# Shaping an antibody interface on a bacterial cold-shock protein

The starting design is an antibody Fv set against a bacterial cold-shock protein. Its heavy-chain CDR-H3 lies across the target's exposed aromatic residues, while CDR-H2 and the light-chain loops gather around a neighbouring lysine-bearing loop.

Target sequence: MPTGTVKWFNPEKGYGAINPDDGSAEVFVHHTSISASGFRNLDEGQAVEYDVTDGPKGPQAENVTSA

Starting design: VH: QVQLQESGPGLVKPSETLSLTCTVSGGSISGRNSGSGWIRQPPGKGLEWIGSIFHTGHTLYNPSLKSRVTISVDTSKNQFSLKMNSMTAADTAVYYCARHSYEVDDEEKTFTGYRFEYWGQGTLVTVSS VL: QSALTQPPSVSGAPGQRVAISCTGSSANIEYLDNVHWYQQLPRTAPKLLIYGDSKRPSGVPDRFSGSQSGTSASLVITGLQPEDEADYFCQSEDYGEYALVFGTGTKVTVL

Predicted structure:
Amino acid sequence: MPTGTVKWFNPEKGYGAINPDDGSAEVFVHHTSISASGFRNLDEGQAVEYDVTDGPKGPQAENVTSA
Amino acid sequence: QVQLQESGPGLVKPSETLSLTCTVSGGSISGRNSGSGWIRQPPGKGLEWIGSIFHTGHTLYNPSLKSRVTISVDTSKNQFSLKMNSMTAADTAVYYCARHSYEVDDEEKTFTGYRFEYWGQGTLVTVSS
Amino acid sequence: QSALTQPPSVSGAPGQRVAISCTGSSANIEYLDNVHWYQQLPRTAPKLLIYGDSKRPSGVPDRFSGSQSGTSASLVITGLQPEDEADYFCQSEDYGEYALVFGTGTKVTVL
Repeated sequence: MPTGTVKWFNPEKGYGAINPDDGSAEVFVHHTSISASGFRNLDEGQAVEYDVTDGPKGPQAENVTSA
Repeated sequence: QVQLQESGPGLVKPSETLSLTCTVSGGSISGRNSGSGWIRQPPGKGLEWIGSIFHTGHTLYNPSLKSRVTISVDTSKNQFSLKMNSMTAADTAVYYCARHSYEVDDEEKTFTGYRFEYWGQGTLVTVSS
Repeated sequence: QSALTQPPSVSGAPGQRVAISCTGSSANIEYLDNVHWYQQLPRTAPKLLIYGDSKRPSGVPDRFSGSQSGTSASLVITGLQPEDEADYFCQSEDYGEYALVFGTGTKVTVL
């Protein structure tokens, strides 16, 4: 399970960037991919687990949860 | 300067498979944060993204075409290819190959998504009996 | 299939200002972000004109400008020139379908 930390989250845009723990390129996370009941923002520095796929903005996270 | 050139047949019979190749010169097909894609344009109409292959080897396809499209890369020849099955008259179009990239702006807190920076000149593919 | 909506055509006299809108047509692309624009001169391949909503590649005149607000993006051409007569396409993304999406296209006519 890929893990990382939230580098930033842009609440106006509804997305953010994850720094993967393995040092790979930043991963895009859309607010709709946050695996919690209902919509949630992510906090800068928050530890997360996620799946990675390729999307239209580059690597994209799915099923994002607090680690 | 990066240059792209499409090659392949200009005429395809209905129900047959289209095969096109894009040859890249003046740059590597394997660049980080980049990908290679195919876009088509029926005569007198707009642009339709067909699909892309990324430096990771993963592919992304237009959902409406996904069932009949395969995109592949041959890094030893600096080429990428399109295969599209079950061609019909509705698939008559100019087919462009293109290269795209994305970038992250940490100061603005944005992702600039894939944009097509380099385009081939296009090749007309006609589907006719 | 899913496309960003643009007016089919706009026109202006030389020296005038024209604007081209681009709006999302489905819930997955209703919010536009970092929209790109392409100019396609007759019988040529598209050329990247604006990227990331408002950034100009080297060689693109500053009379072309872009902006974005929520569900809509705009390309503005000021000081319209005869050589600006072309088709213009916006492009963005559908995050739910994992797709790149082009707009329907706008023909600019210089009167």

Numbering runs sequentially along each chain rather than following an antibody scheme. Every structure here, and every verdict on whether binding rises, falls or holds, is computed rather than measured.

## The aromatic face and its edges

The first mutant is heavy-chain Phe111Tyr. This CDR-H3 phenylalanine rests against the target's Trp8, Tyr15, Ala17, Val27, Phe28 and Lys57. With tyrosine, the binder is predicted to grip about as tightly as the starting design, so the mutation is not kept. Tyrosine loses Val27 and a backbone hydrogen bond to Lys57, but its ring preserves the aromatic packing, which probably suffices.

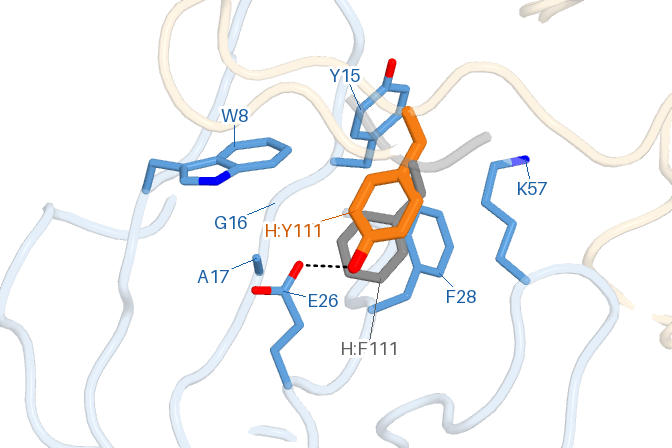
Heavy-chain Phe111Tyr beside target Trp8, Tyr15 and Phe28, with the old side chain gray, the new one orange and the target blue. Throughout, dashed lines are the polar contacts of just the one model drawn; the description keeps to bonds found in a majority of the models.

Light-chain Tyr95Gln replaces a CDR-L3 ring that touches target Phe28, His30 and Lys57. The mutation should leave modelled binding essentially unchanged, and it is set aside. Glutamine gives up that packing and hydrogen-bonds to target Gln60, suggesting that a polar contact can stand in for the ring.

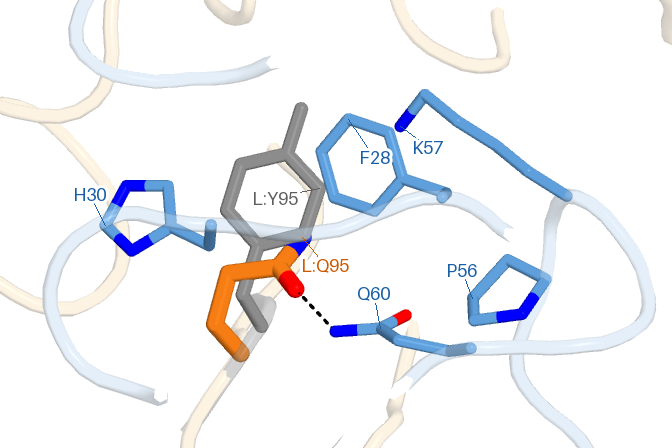
Light-chain Tyr95Gln with target Phe28, His30 and Gln60.

Heavy-chain Asp106Phe alters a CDR-H3 residue that forms a salt bridge with target Lys7 and a hydrogen bond with Trp8, close to the like-charged Glu26. Per the model, it probably impairs recognition severely, and Asp106 stays. The mutant cannot be placed reliably on the target, so its contacts are unknown. Losing both polar interactions plausibly outweighs any relief from repulsion.

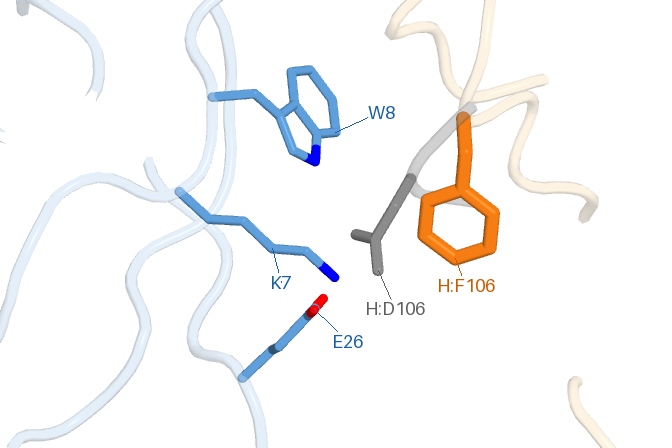
Heavy-chain Asp106Phe with target Lys7, Trp8 and Glu26.

## CDR-H2 and target Asp54

Heavy-chain His58Arg changes a histidine that touches and hydrogen-bonds to target Asp54. Once it is made, the binder is predicted to hold the target more tightly, and this becomes the best design so far. Arginine forms a salt bridge with Asp54, likely because it carries a dependable positive charge that histidine lacks. Heavy-chain Asp106 also gains packing against target Trp8.

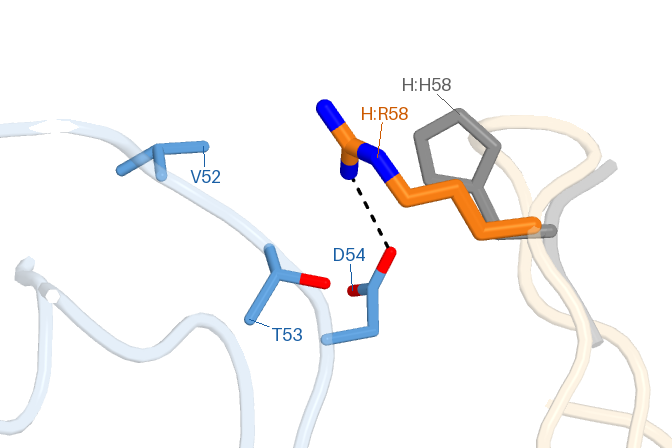
Heavy-chain His58Arg with target Val52, Thr53 and Asp54.

Heavy-chain Arg58Lys puts a different base in place of that salt-bridging arginine. Binding is expected to weaken, so arginine remains. Lysine touches Asp54 without forming the bridge. Charge alone seems insufficient: arginine's longer reach and broad guanidinium group probably fit the carboxylate better.

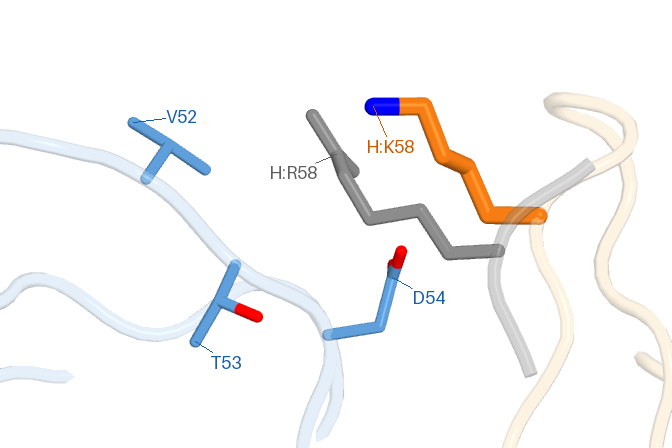
Heavy-chain Arg58Lys with target Val52, Thr53 and Asp54.

## The light-chain loops

Light-chain Glu93Leu replaces a CDR-L3 glutamate that lies against target Pro56 and pairs with Lys57. The model suggests a large loss of recognition, and the mutation is dropped. Leucine keeps only the Pro56 contact, and light-chain Asp33 stops packing against target Tyr15 and Lys57. The likely cost is removing a negative partner from a lysine held within the interface.

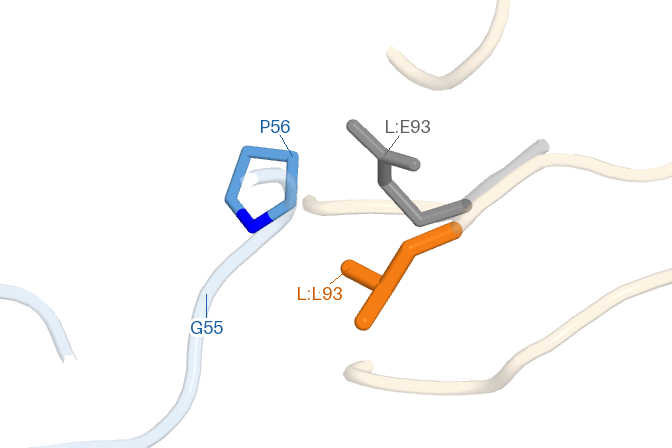
Light-chain Glu93Leu near target Gly55 and Pro56, with the old binder laid onto the new pose.

The next mutant is light-chain Tyr31Lys/Tyr95Arg/Tyr98Asn. In the best design so far, Tyr31 in CDR-L1 has no lasting target contact, Tyr95 touches Phe28 and His30, and Tyr98 touches Gly55 and hydrogen-bonds to Gln60 and Glu62. The predicted grip tightens, and all three mutations are carried forward.

Lys31 only grazes target Glu12, Arg95 lies against His30 and hydrogen-bonds to Thr32, and Asn98 hydrogen-bonds to the Asp54 backbone. Heavy-chain Arg32 also reaches target Gly23 and Ser24. The new polar contacts may explain the gain, but no single mutation can be credited.

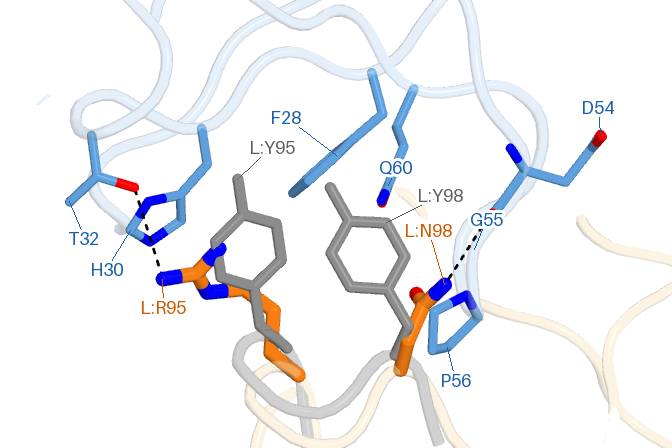
Light-chain Tyr95Arg and Tyr98Asn with target His30, Thr32, Asp54 and Gln60.

Light-chain Asn34Asp changes a CDR-L1 residue that just brushes target Tyr15 and Lys57. Adding it should make computed binding tighter, and it joins the best design so far. Aspartate forms a salt bridge with Lys57, alongside light-chain Asp33 and Glu93. Adding charge with almost no change in shape apparently outweighs a lost backbone hydrogen bond between heavy-chain Phe111 and Lys57.

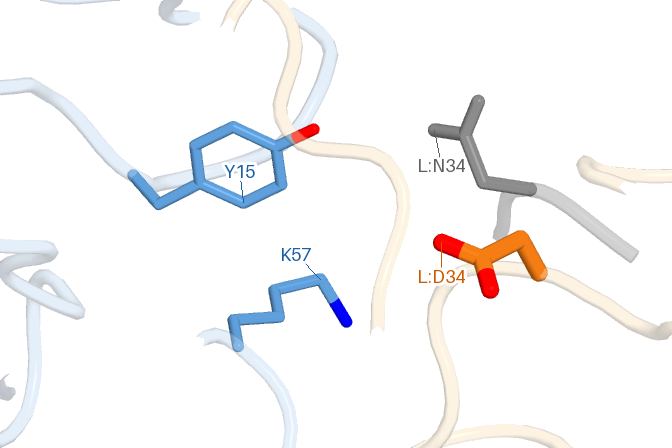
Light-chain Asn34Asp with target Tyr15 and Lys57.

## Across CDR-H2 and CDR-H3

Heavy-chain Leu60Gly removes a CDR-H2 side chain that rests on target Gly55. Per the model, recognition probably stays intact, and the best design so far is unchanged. Glycine makes no persistent contact, while heavy-chain Thr56 gains a hydrogen bond to target Asp54. The leucine's packing seems minor or easily offset.

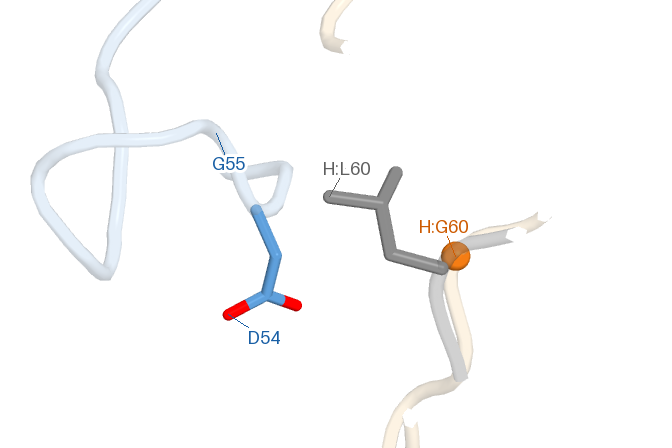
Heavy-chain Leu60Gly with target Asp54 and Gly55.

Heavy-chain Thr110Ala shortens a CDR-H3 residue that skims target Trp8, Asn10, Lys13 and Tyr15. The predicted grip is about the same, so threonine stays. Alanine settles against Lys13, and the threonine hydroxyl appears to contribute little.

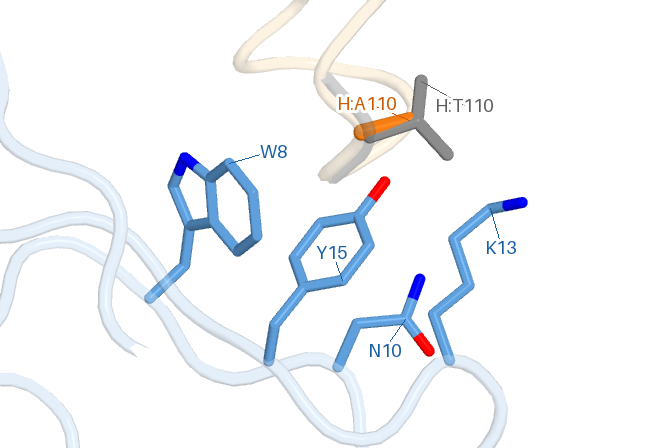
Heavy-chain Thr110Ala with target Trp8, Asn10, Lys13 and Tyr15.

Heavy-chain Arg58Leu/Phe111Tyr/Tyr114Gly alters the salt bridge to target Asp54, the ring on the aromatic face, and a CDR-H3 tyrosine that lies against Pro56 and Gly58 and shares a backbone hydrogen bond with Pro56. Binding is expected to be far weaker, and none of these mutations is kept.

Leu58 touches Asp54 without a salt bridge, Tyr111 loses Trp8 and Ala17, and Gly114 hardly reaches the target. Heavy-chain Tyr102 also leaves target Gly58 and Pro59. Since Phe111Tyr alone was tolerated in the starting design, suspicion falls on the other two, though their effects cannot be separated.

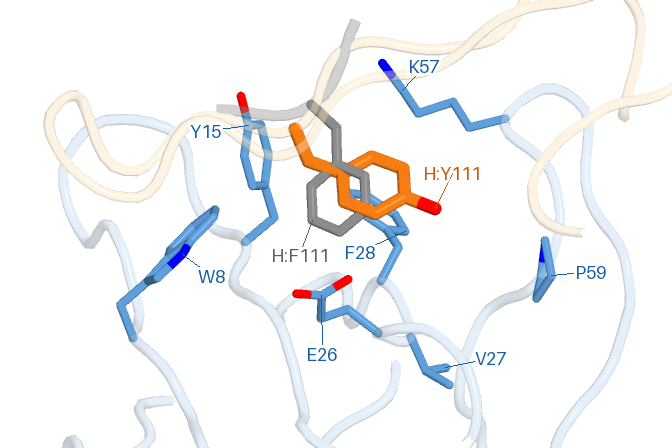
Heavy-chain Phe111Tyr in the triple mutant, with target Trp8, Tyr15, Phe28 and Lys57.

Heavy-chain Lys109Ser shortens a CDR-H3 residue that touches target Trp8 and Asn10 and makes a backbone hydrogen bond to Asn10. In the model, recognition probably suffers, so lysine is retained. Serine keeps the same contacts, which therefore do not explain the loss.

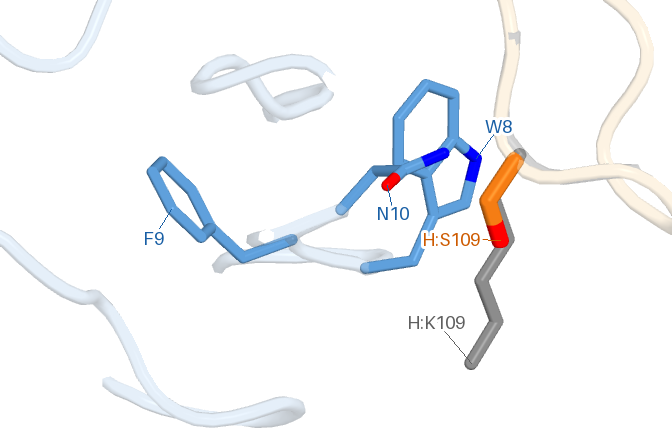
Heavy-chain Lys109Ser with target Trp8, Phe9 and Asn10.

Heavy-chain Phe111Lys exchanges the ring that sits among target Trp8, Tyr15, Ala17, Phe28 and Lys57 for a flexible, charged chain. The binder is predicted to grip far more loosely, and Phe111 stays. Lysine hydrogen-bonds to the Lys57 backbone and still touches Phe28, but loses packing with Trp8, Tyr15 and Ala17. Given the tolerance for tyrosine, this patch appears to want a flat aromatic group, and a positive charge near Lys57 may add to the cost.

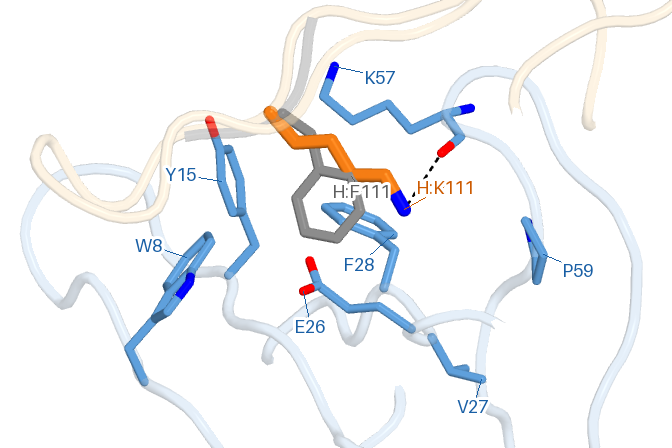
Heavy-chain Phe111Lys with target Trp8, Tyr15, Phe28 and Lys57.

## The flanking loops of the target

Light-chain Leu100Tyr enlarges a CDR-L3 residue that rests on target Pro56. The mutation should weaken modelled binding, and it is discarded. Tyrosine still touches Pro56, but light-chain Asn98 loses a hydrogen bond to target Gln60. The bulkier ring may disturb the surrounding loop.

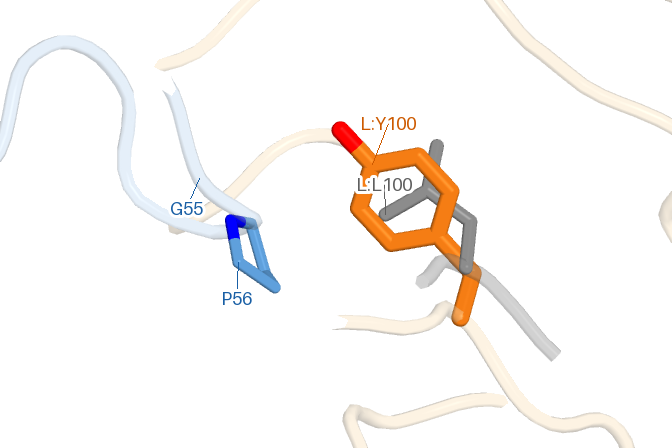
Light-chain Leu100Tyr with target Gly55 and Pro56.

Heavy-chain Arg32Lys changes a CDR-H1 residue that hydrogen-bonds to the backbone of target Gly23 and touches Ser24. Computed recognition is probably preserved, and arginine is left in place. Lysine makes no stable contact, which suggests that these outlying interactions add little.

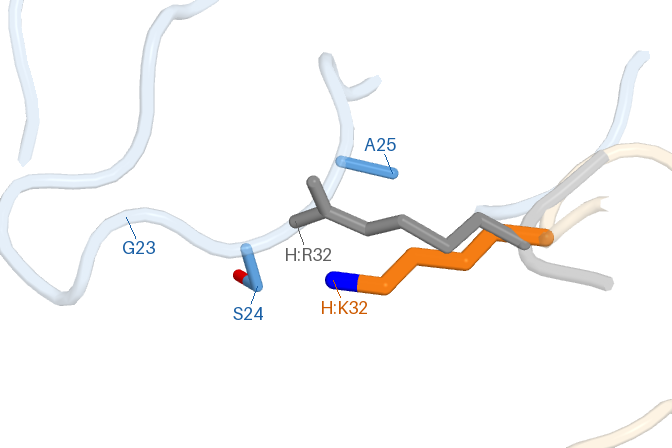
Heavy-chain Arg32Lys with target Gly23, Ser24 and Ala25.

Heavy-chain Thr110Leu puts a larger hydrophobic side chain where threonine lightly touches target Trp8, Asn10, Lys13 and Tyr15. The binder is predicted to hold on about as tightly as the best design so far, which stands. Leucine lies against Lys13, as alanine does, so size seems to matter little here.

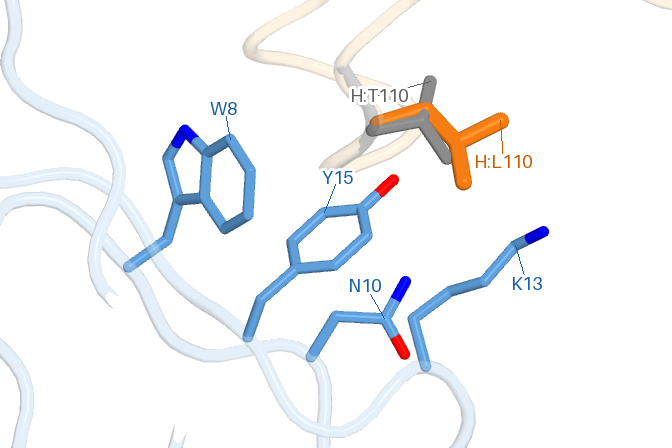
Heavy-chain Thr110Leu with target Trp8, Asn10, Lys13 and Tyr15.

## What the target wants

The best design overall combines heavy-chain His58Arg with light-chain Tyr31Lys/Asn34Asp/Tyr95Arg/Tyr98Asn. It is predicted to bind far better than the starting design, with a confidently modelled interface.

Final design: VH: QVQLQESGPGLVKPSETLSLTCTVSGGSISGRNSGSGWIRQPPGKGLEWIGSIFHTGRTLYNPSLKSRVTISVDTSKNQFSLKMNSMTAADTAVYYCARHSYEVDDEEKTFTGYRFEYWGQGTLVTVSS VL: QSALTQPPSVSGAPGQRVAISCTGSSANIEKLDDVHWYQQLPRTAPKLLIYGDSKRPSGVPDRFSGSQSGTSASLVITGLQPEDEADYFCQSEDRGENALVFGTGTKVTVL

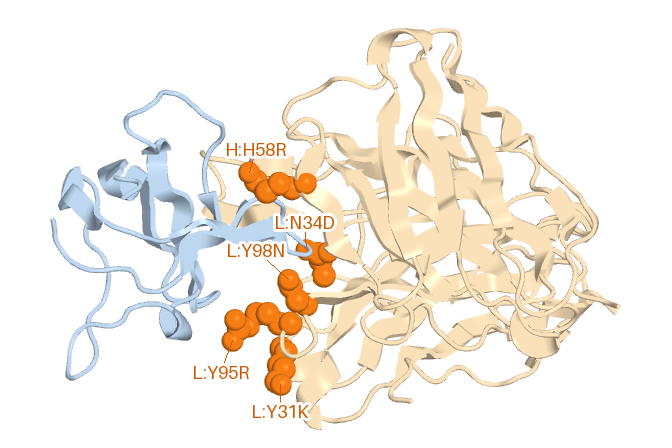
The final complex, with the target pale blue, the binder pale orange and the side chains that differ from the start as orange spheres.

The predictions favor an aromatic core surrounded by matched charges. Target Trp8, Tyr15 and Phe28 call for phenylalanine or tyrosine at heavy-chain 111. Target Lys57 favors acidic partners, notably light-chain Asp34 and Glu93. Target Lys7 pairs with heavy-chain Asp106, and target Asp54 prefers arginine at heavy-chain 58 over histidine or lysine. Polar residues at light-chain 95 and 98 and a tyrosine at heavy-chain 114 also suit the models, though their individual contributions are uncertain.

Heavy-chain positions 32, 60 and 110 tolerate the substitutions tried. The predictions argue against replacing the salt-bridging acids with hydrophobic residues, putting lysine on the aromatic face, shortening heavy-chain Lys109 to serine, or enlarging light-chain Leu100 to tyrosine beside target Pro56.